# A minibinder against starfish profilin

The target was profilin from Asteroidea: MSWDAYKDSLDGYYCAEIQRRGEKGSSQLTHVGIFGLADGNPWMSTNKPWSITASAGDIKNIVSSFTQAQNPLGATGIKLGSMKFMYLRSDDTTVFGKKKGIGSICIYKSKTALLIVIASESAQAGDLNNATIKLGDYLTGNGM

The starting minibinder was: MSEETYNELTELQKEQIEEDRQYIKLLRRLIKEAPEGSEDNEEYKRNLRLAIKFFKTAIKQHKRVIKEYHQ

Backbone model:
């Protein structure tokens, strides 16, 4: 089974939403990664143009942020290798951030995985969040 | 964190709150314009209403983080 197929799923979710409201264009999702919660290891390819390169330490730091009443990412930012996003908000399941010059990031924590999706600056936050949550909910519904 | 950094973060949060408000307006318009009478269109509208609820909550979360900057 190829985890990389979920990149196509996310692009499909994004495009279906914008097309339903009459917009033209391709997916604005630029990077996607799925990582194991326990070890921080990537489940998707790390050598694609859309791959997220992040250390297990970066991933585990994000995972640990979900257990705290005040999310510590507010002070540290959201670090993924060479990328760093300003933290904007979170709840028990998602984190959202932005970085001028890169775009926006939505992170979904399932039972076993951390789903990370990045969109260009031209994407609306709603479209990014909706696509991310749709895949995250699908993974959760399948026991992951 | 410096006061300048908190001010910059606060402005970023306010920009995102406004973007979320505009997105909610878009979703409400889409619900109003959606065709009536099919199960697919009713599921679509239901999903739009859920998204509106999510973004109303997101706006509250952004406001809470702004308050945290000033504590």
């Amino acid at each position: 089974m190829s985890w990389d197929a979920y990149k196509d799923s996310l692009d499909g979710y994004y495009c279906a939403e914008i097309q339903r409201r009459g917009e033209k264009g391709s997916s604005q999702l630029t990077h996607v990664g799925i990582f194991g919660l326990a070890d921080g290891n990537p489940w998707m390819s790390t050598n694609k143009p859309w791959s997220i390169t992040a250390s297990a330490g970066d991933i585990k730091n994000i995972v640990s942020s979900f257990t705290q009443a005040q999310n510590p990412l507010g002070a540290t930012g959201i670090k993924l290798g060479s990328m760093k996003f300003m933290y904007l908000r979170s709840d028990d399941t998602t984190v959202f951030g932005k970085k001028k010059g890169i775009g926006s990031i939505c992170i979904y924590k399932s039972k076993t995985a951390l789903l990370i999706v990045i969109a260009s600056e031209s994407a609306q936050a709603g479209d990014l969040n909706n696509a991310t949550i749709k895949l995250g909910d699908y993974l959760t519904g399948n026991g992951m | 964190m410096s006061e300048e950094t908190y001010n910059e973060l606060t402005e970023l949060q306010k920009e995102q709150i406004e973007e979320d408000r505009q997105y909610i307006k878009l979703l409400r318009r889409l619900i109003k314009e959606a065709p009536e009478g099919s199960e697919d269109n009713e599921e679509y509208k239901r999903n739009l209403r859920l998204a509106i609820k999510f973004f109303k909550t997101a706006i509250k979360q952004h406001k809470r983080v702004i308050k945290e900057y000033h504590q």

All structures and binding outcomes described here were predicted by computation, and none has been measured.

## The two helices and the target's R89

The first mutant carried Y44F, T57L and A58D, and was predicted to bind far more weakly than the template (the best design so far, here the starting one). In the template's second helix, Y44 lay against the target's R20 and A58 against its R89, while T57 made no lasting contact. The mutant could not be placed reliably on the target, and no single replacement could be blamed.

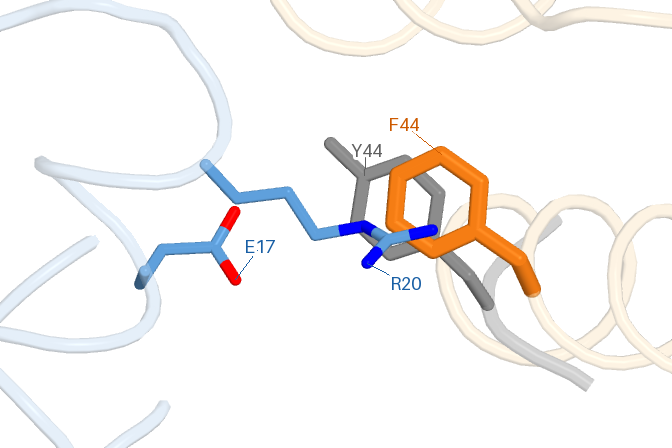
Y44F laid onto the template's pose near the target's E17 and R20, with the old side chain gray, the new one orange and target residues blue. The close-ups each come from a single predicted structure, whose polar contacts are dashed; the text follows the consensus of the predictions, so the two can differ.

Against the template, the mutant with L12K, Y23H and N41L ranked higher for predicted binding and became the new template. K12 stayed on the target's M86 but left its L88. H23 touched the target's G126 and lacked the tyrosine's hydrogen bonds to D127 and N130, while position 41 remained out of contact. The binder also shifted, bringing its E8 onto the target's M86 and its D40 into a salt bridge with the target's R20. That shift may have outweighed the local losses.

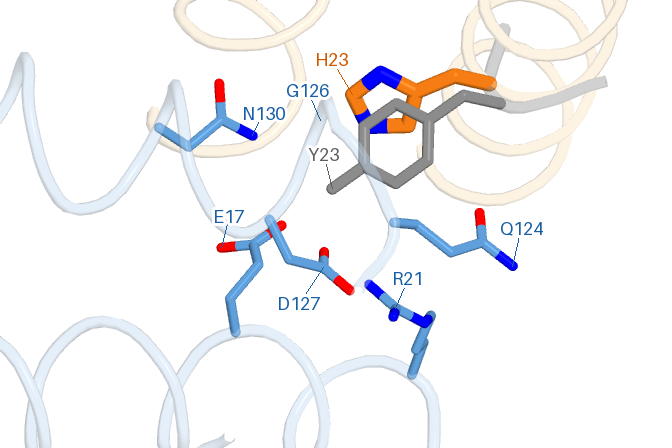
Y23H among the target's R21, Q124, G126, D127 and N130.

A58D alone greatly destabilized the modelled complex. A58 had only grazed the target's R89, yet with aspartate no dependable pose emerged. An acid beside an arginine looks attractive, but a salt bridge needs suitable geometry. Probably this spot was too tight for a larger, charged group, which could also account for the first mutant.

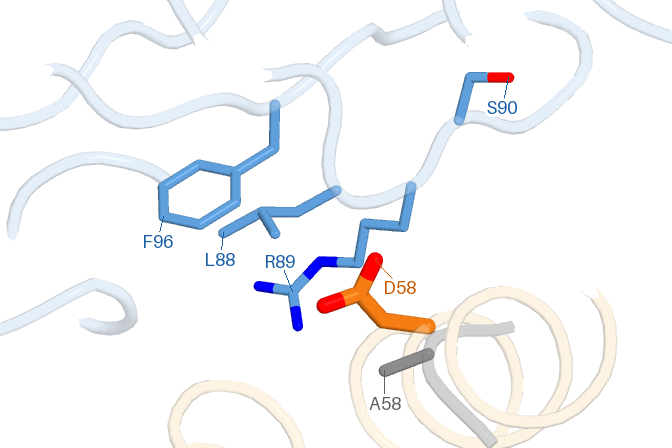
A58D laid onto the template's pose beside the target's L88, R89, S90 and F96.

## Helix 1 along the target's strands

The mutant combining Q16M, L26E and R64Q was predicted to be a badly impaired binder. M16 still rested on the target's L88 and F96 and also reached R89, but it lost glutamine's hydrogen bond to K98. E26 gave up a faint contact with the target's R21, and Q64 left the target's Q70. The binder's E19 also lost its hydrogen bond to the backbone of the target's A125. These scattered losses may have added up.

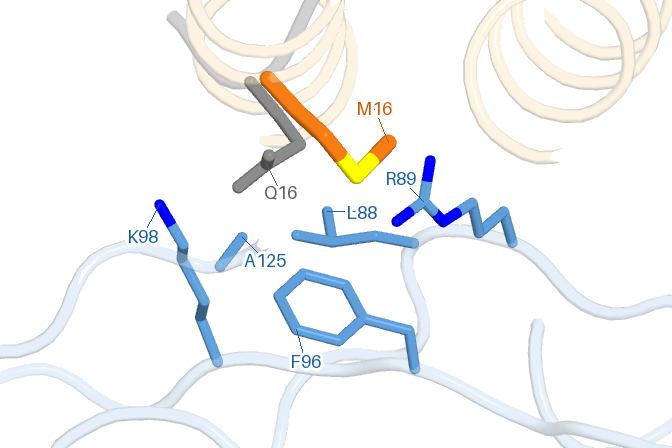
Q16M with the target's L88, R89, F96, K98 and A125.

After E8D, Q13E and Q16L, predicted binding was much worse than the template's, and the pose was uncertain. E8 had touched the target's M86, Q13 had brushed its L88, and Q16 had hydrogen-bonded to its K98. Leucine cannot make that bond, but shortening one acid and introducing another could equally have mattered.

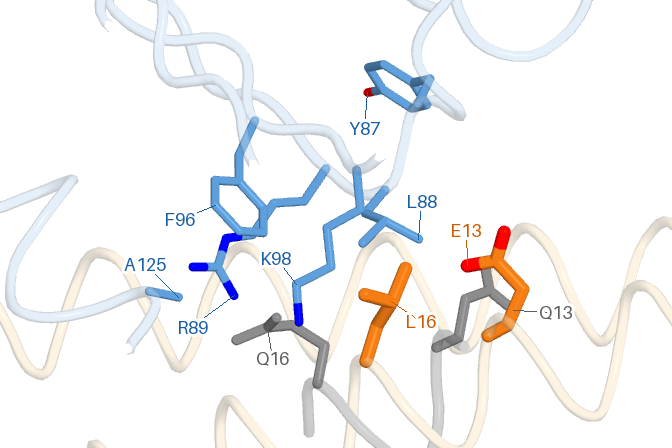
Q16L and Q13E laid onto the template's pose near the target's L88, R89, F96 and K98.

D20S, H23R and F54Y together made the binder far inferior in the prediction, with no convincing placement. In the template, D20 formed a salt bridge with the target's R89, H23 sat on its G126, and F54 lay against its R89, N129 and I133. Removing an acid and adding an arginine may have been costly on a surface rich in positive charge.

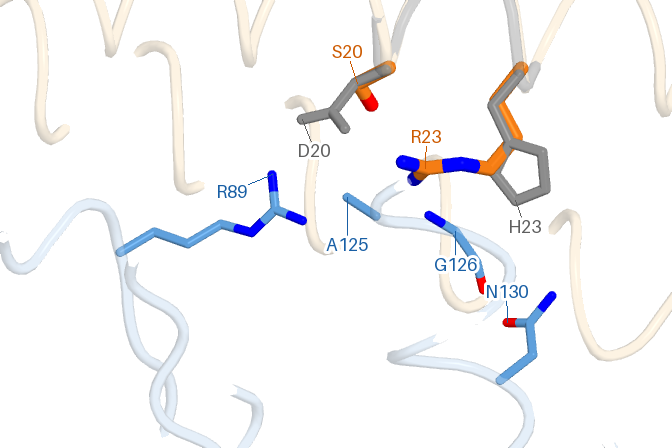
H23R and D20S laid onto the template's pose by the target's R89, A125, G126 and N130.

K12L gave a stronger predicted binder and was carried forward as the template. The restored leucine touched both M86 and K98 of the target, where lysine had touched only M86. Elsewhere, the binder's E8 gained a salt bridge to the target's K99, and its N47 a hydrogen bond to the target's N130. Leucine plausibly suited the nonpolar methionine and the hydrocarbon stem of K98 without bringing another positive charge near them. Evidently the second mutant had advanced despite its lysine.

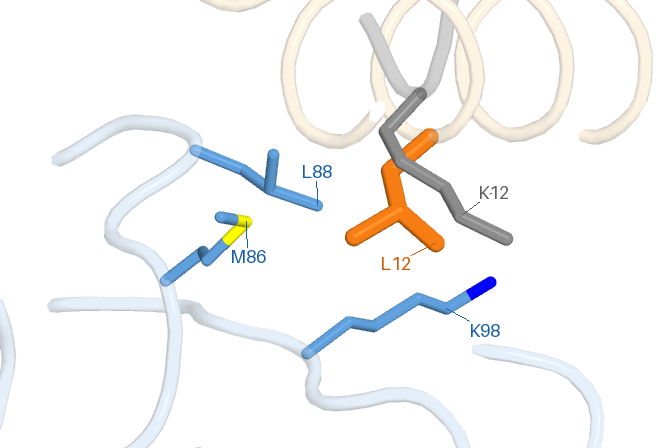
K12L beside the target's M86, L88 and K98.

## Around the target's R20, R21 and N130

The mutant with H23Y, Y44F and T57L ranked far below the template for predicted binding and had no trustworthy pose. In the template, H23 lay on the target's G126, T57 skimmed its R89 and S90, and Y44 hydrogen-bonded to the backbone of its R20. Phenylalanine lacks the hydroxyl for that bond, making Y44F a suspect, though an unproven one.

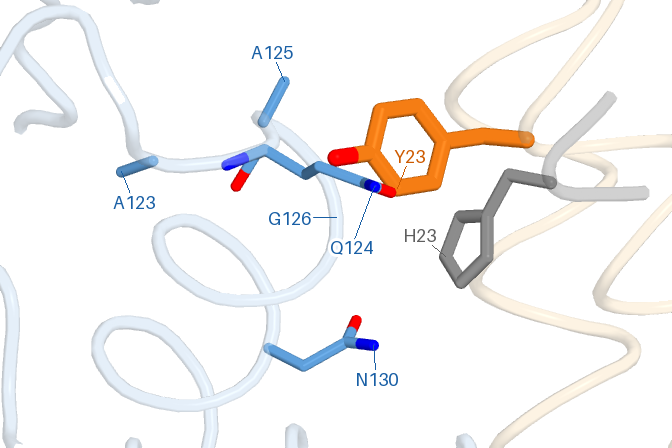
H23Y laid onto the template's pose near the target's Q124, G126 and N130.

L30F, D40L and L50N left the predicted stability of the complex about the same, so the template stayed. F30 reached the target's R20 and R21, and N50 kept contact with its I133. L40 could not form a salt bridge with the target's R20, but the binder's E43 took over that role, perhaps offsetting the loss. Y44 lost its backbone hydrogen bond here, so that bond did not appear indispensable.

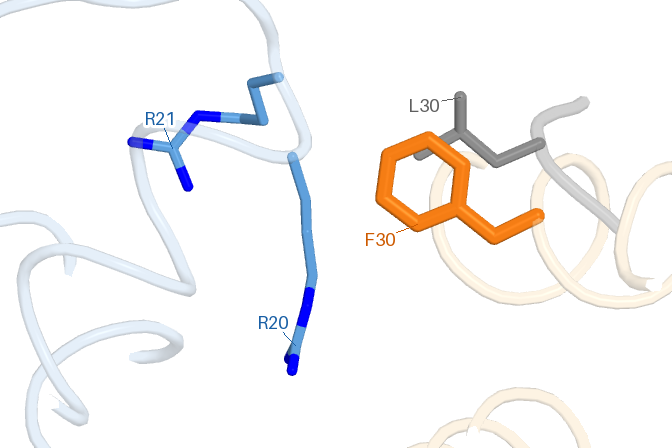
L30F next to the target's R20 and R21.

With Q16Y, A58D and R64H, the predicted verdict was a severely impaired binder, whose position could not be settled. Q16 had fitted against the target's L88, F96 and K98, A58 had been close to its L88 and R89, and R64 had touched its Q70. Because A58D had been so damaging alone, this mutant said little about the other replacements.

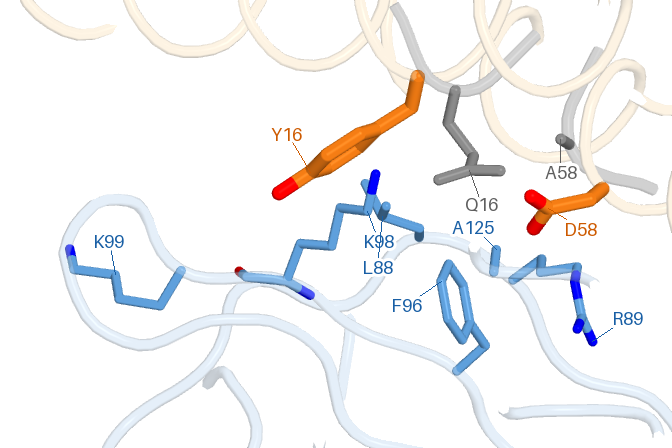
Q16Y and A58D laid onto the template's pose among the target's L88, R89, F96 and K98.

Following T5D, L26K and L41E, computed binding was far poorer than the template's, again without a reliable pose. T5 had grazed the target's M86, L26 had rested on its R21, and L41 had no persistent target contact. Each replacement introduced a charge, but the old contacts did not reveal which one mattered.

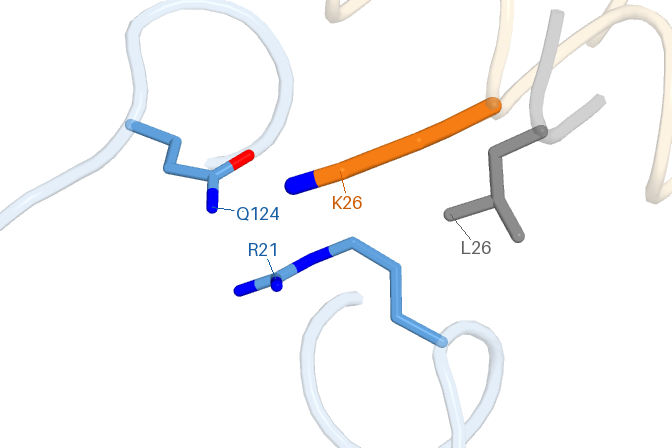
L26K laid onto the template's pose near the target's R21 and Q124.

N47S was expected to leave the binder on par with the template and was not kept. Asparagine had hydrogen-bonded to the target's E17 and N130, whereas the shorter serine reached only N130. The salt bridge from the binder's D40 to the target's R20 also disappeared. A small polar side chain seemed sufficient here.

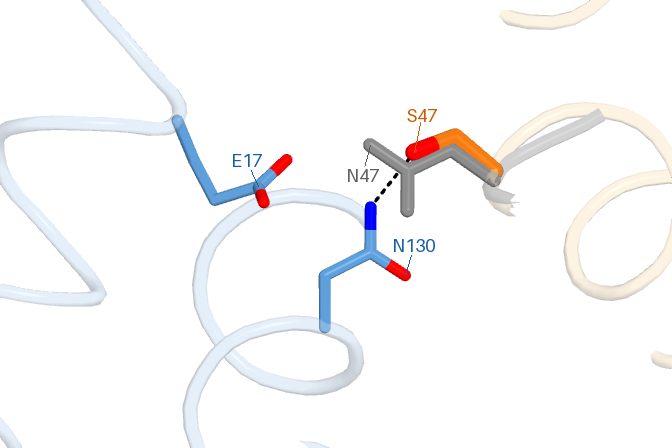
N47S with the target's E17 and N130.

The mutant with H23Y, L26K and T57L was a stronger predicted binder and became the template. Y23 lay on the target's Q124 and G126 and regained hydrogen bonds to its D127 and N130. K26 formed a salt bridge with the target's E23, despite sitting near the like-charged R21. L57 settled against the target's R89, as a leucine can along an arginine's stem. None could be credited alone, and each had appeared in a much poorer mutant. H23Y and T57L had fared badly on the same template with Y44F in place of L26K, showing how much their company mattered.

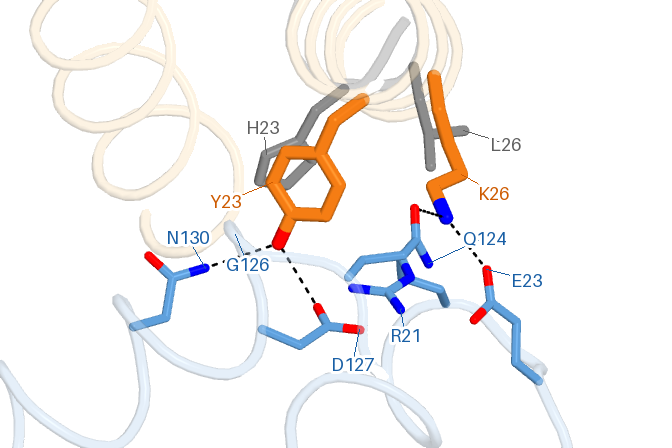
H23Y and L26K among the target's R21, E23, Q124, D127 and N130.

## The target's M86 and L88

The mutant carrying L9W, Q13N and K26Q ranked about level with the template for predicted binding and was set aside. W9 extended from the target's M86 to L88 and hydrogen-bonded to the backbone of Y87. N13 grazed the target's L88, as glutamine had. Q26 lost the salt bridge to the target's E23, and the binder's E19 lost its own to the target's K98. Gains and losses may have cancelled.

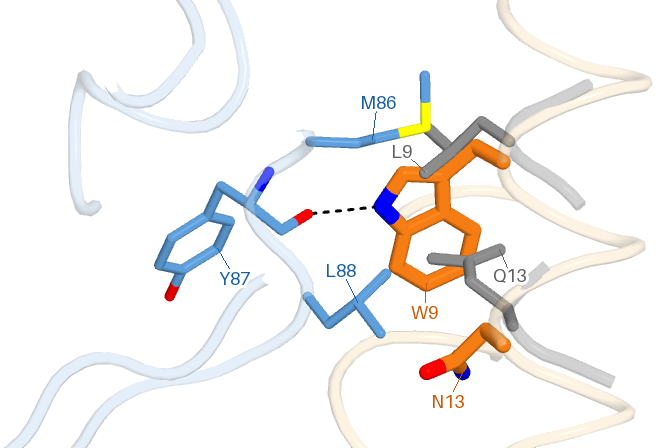
L9W and Q13N by the target's M86, Y87 and L88.

E8D, L9Y and E68D made little difference to the modelled complex's stability, and the template was retained. The shorter D8 lost the salt bridge to the target's K99, while Y9 covered both its M86 and L88. The binder's Q13 gained a hydrogen bond to the backbone of the target's L88, and position 68 stayed in only slight contact with the target's Q70. Position 9 evidently had room for an aromatic ring.

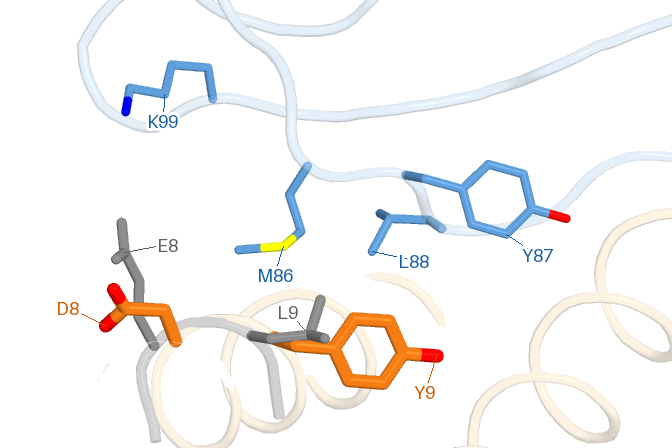
L9Y and E8D near the target's M86, L88 and K99.

## The middle of helix 2 and its neighbours on helix 1

The mutant with E43H, N47T and L50F was predicted to be an equivalent binder and was not adopted. E43 had formed a salt bridge with the target's K134 while lying near its like-charged E17. H43 gave up the bridge but hydrogen-bonded to that glutamate, possibly an even trade. T47 lost asparagine's hydrogen bonds, and F50 touched the target's I133 as leucine had.

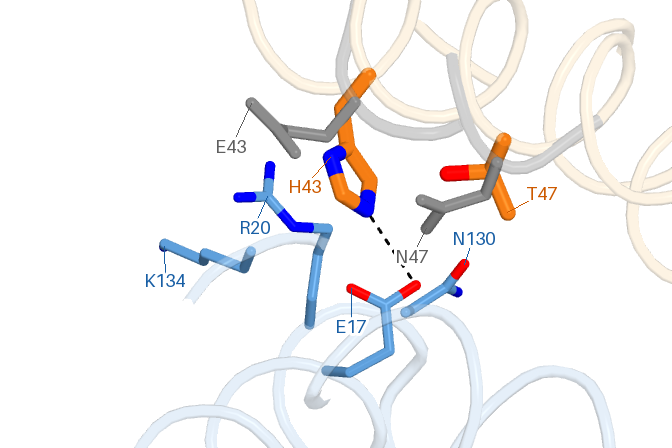
E43H and N47T with the target's E17, R20, N130 and K134.

After Q16V alone, predicted binding matched the template's, which stayed in place. Valine kept contact with the target's L88 and F96 but lost the hydrogen bond to its K98. That bond was therefore dispensable in this template, and its loss was a doubtful explanation for the earlier results with methionine, leucine and tyrosine. Their shapes or their accompanying replacements may have been responsible.

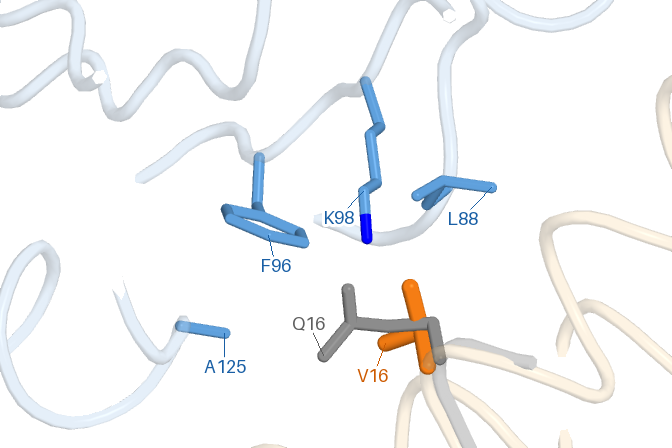
Q16V beside the target's L88, F96, K98 and A125.

K26L, Y44F and I59M were expected to leave the binder comparable to the template and were not carried forward. L26 lost the salt bridge to the target's E23, and position 59 remained out of contact. F44 stayed against the target's R20 and R21 without the backbone hydrogen bond, while the binder's E19 gained a hydrogen bond to the target's Q124. Y44F was thus tolerable here, and the contacts did not explain why the eighth mutant had fared so differently.

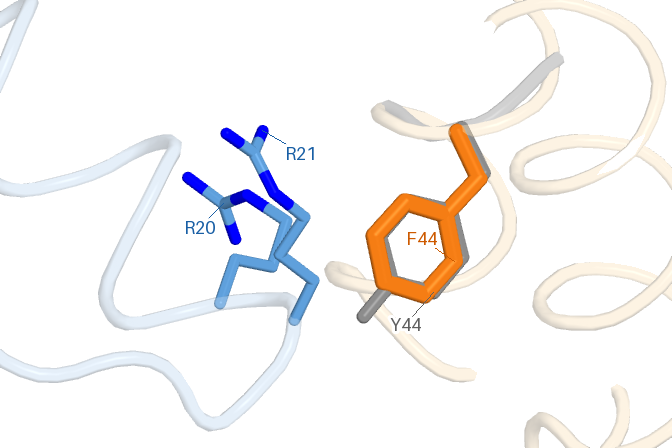
Y44F against the target's R20 and R21.

F54Y gave a predicted binder about as strong as the template and was not kept. The ring stayed on the target's R89 and I133 but lost contact with its N129. This pointed toward D20S or H23R as the trouble in the sixth mutant, although the template had changed since then.

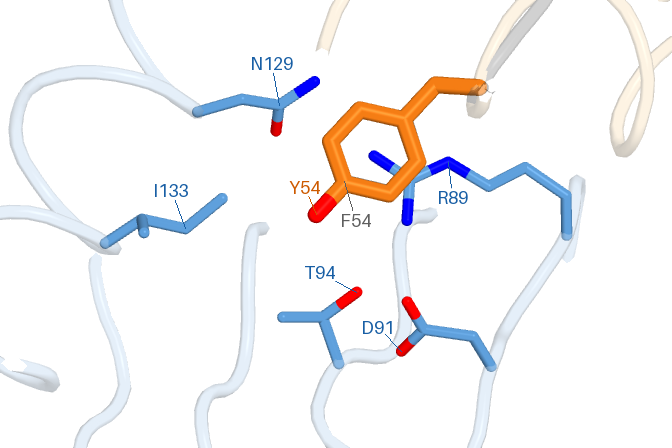
F54Y among the target's R89, D91, T94, N129 and I133.

## The interface as a whole

The best design was the thirteenth mutant: MSEETYNELTELQKEQIEEDRQYIKKLRRLIKEAPEGSEDLEEYKRNLRLAIKFFKLAIKQHKRVIKEYHQ

It differed from the start by L26K, N41L and T57L, since positions 12 and 23 had returned to their original residues. Its predicted binding was far better than the starting design's, and its interface was modelled with confidence.

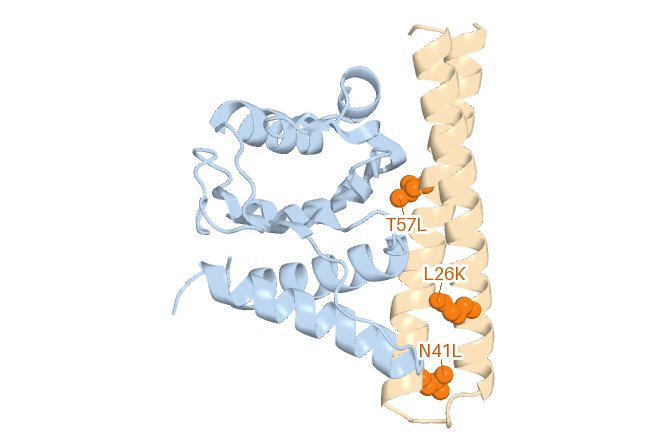
The final complex, with the target pale blue, the binder pale orange and side chains that differ from the start as orange spheres.

On helix 1, the predictions favored nonpolar side chains over the target's M86: leucine at binder position 12, and leucine or an aromatic ring at 9. Glutamine or valine at 16 covered the target's L88 and F96. In the best design, E8 and E19 paired with the target's K99 and K98, Y23 hydrogen-bonded to its D127 and N130, and K26 reached its E23. Position 26 also accepted glutamine or leucine.

On helix 2, the predictions favored an aromatic ring at 54, leucine at 57 and a small alanine at 58 around the target's R89, although L57 was never tested alone. A ring at 44 lay against the target's R20 and R21, with acids nearby at 40 and 43 that could each be exchanged. Asparagine or serine at 47 reached the target's N130.

The clearest things to avoid, each tested alone, were aspartate at 58 and lysine at 12. Larger nonpolar residues at 16, loss of the binder's D20, arginine at 23 and new acids at 5, 13, 26 or 41 deserved caution, but appeared only in combinations. Overall, the predictions favored close nonpolar packing bordered by complementary charges, and several individual salt bridges and hydrogen bonds could be lost at little apparent cost.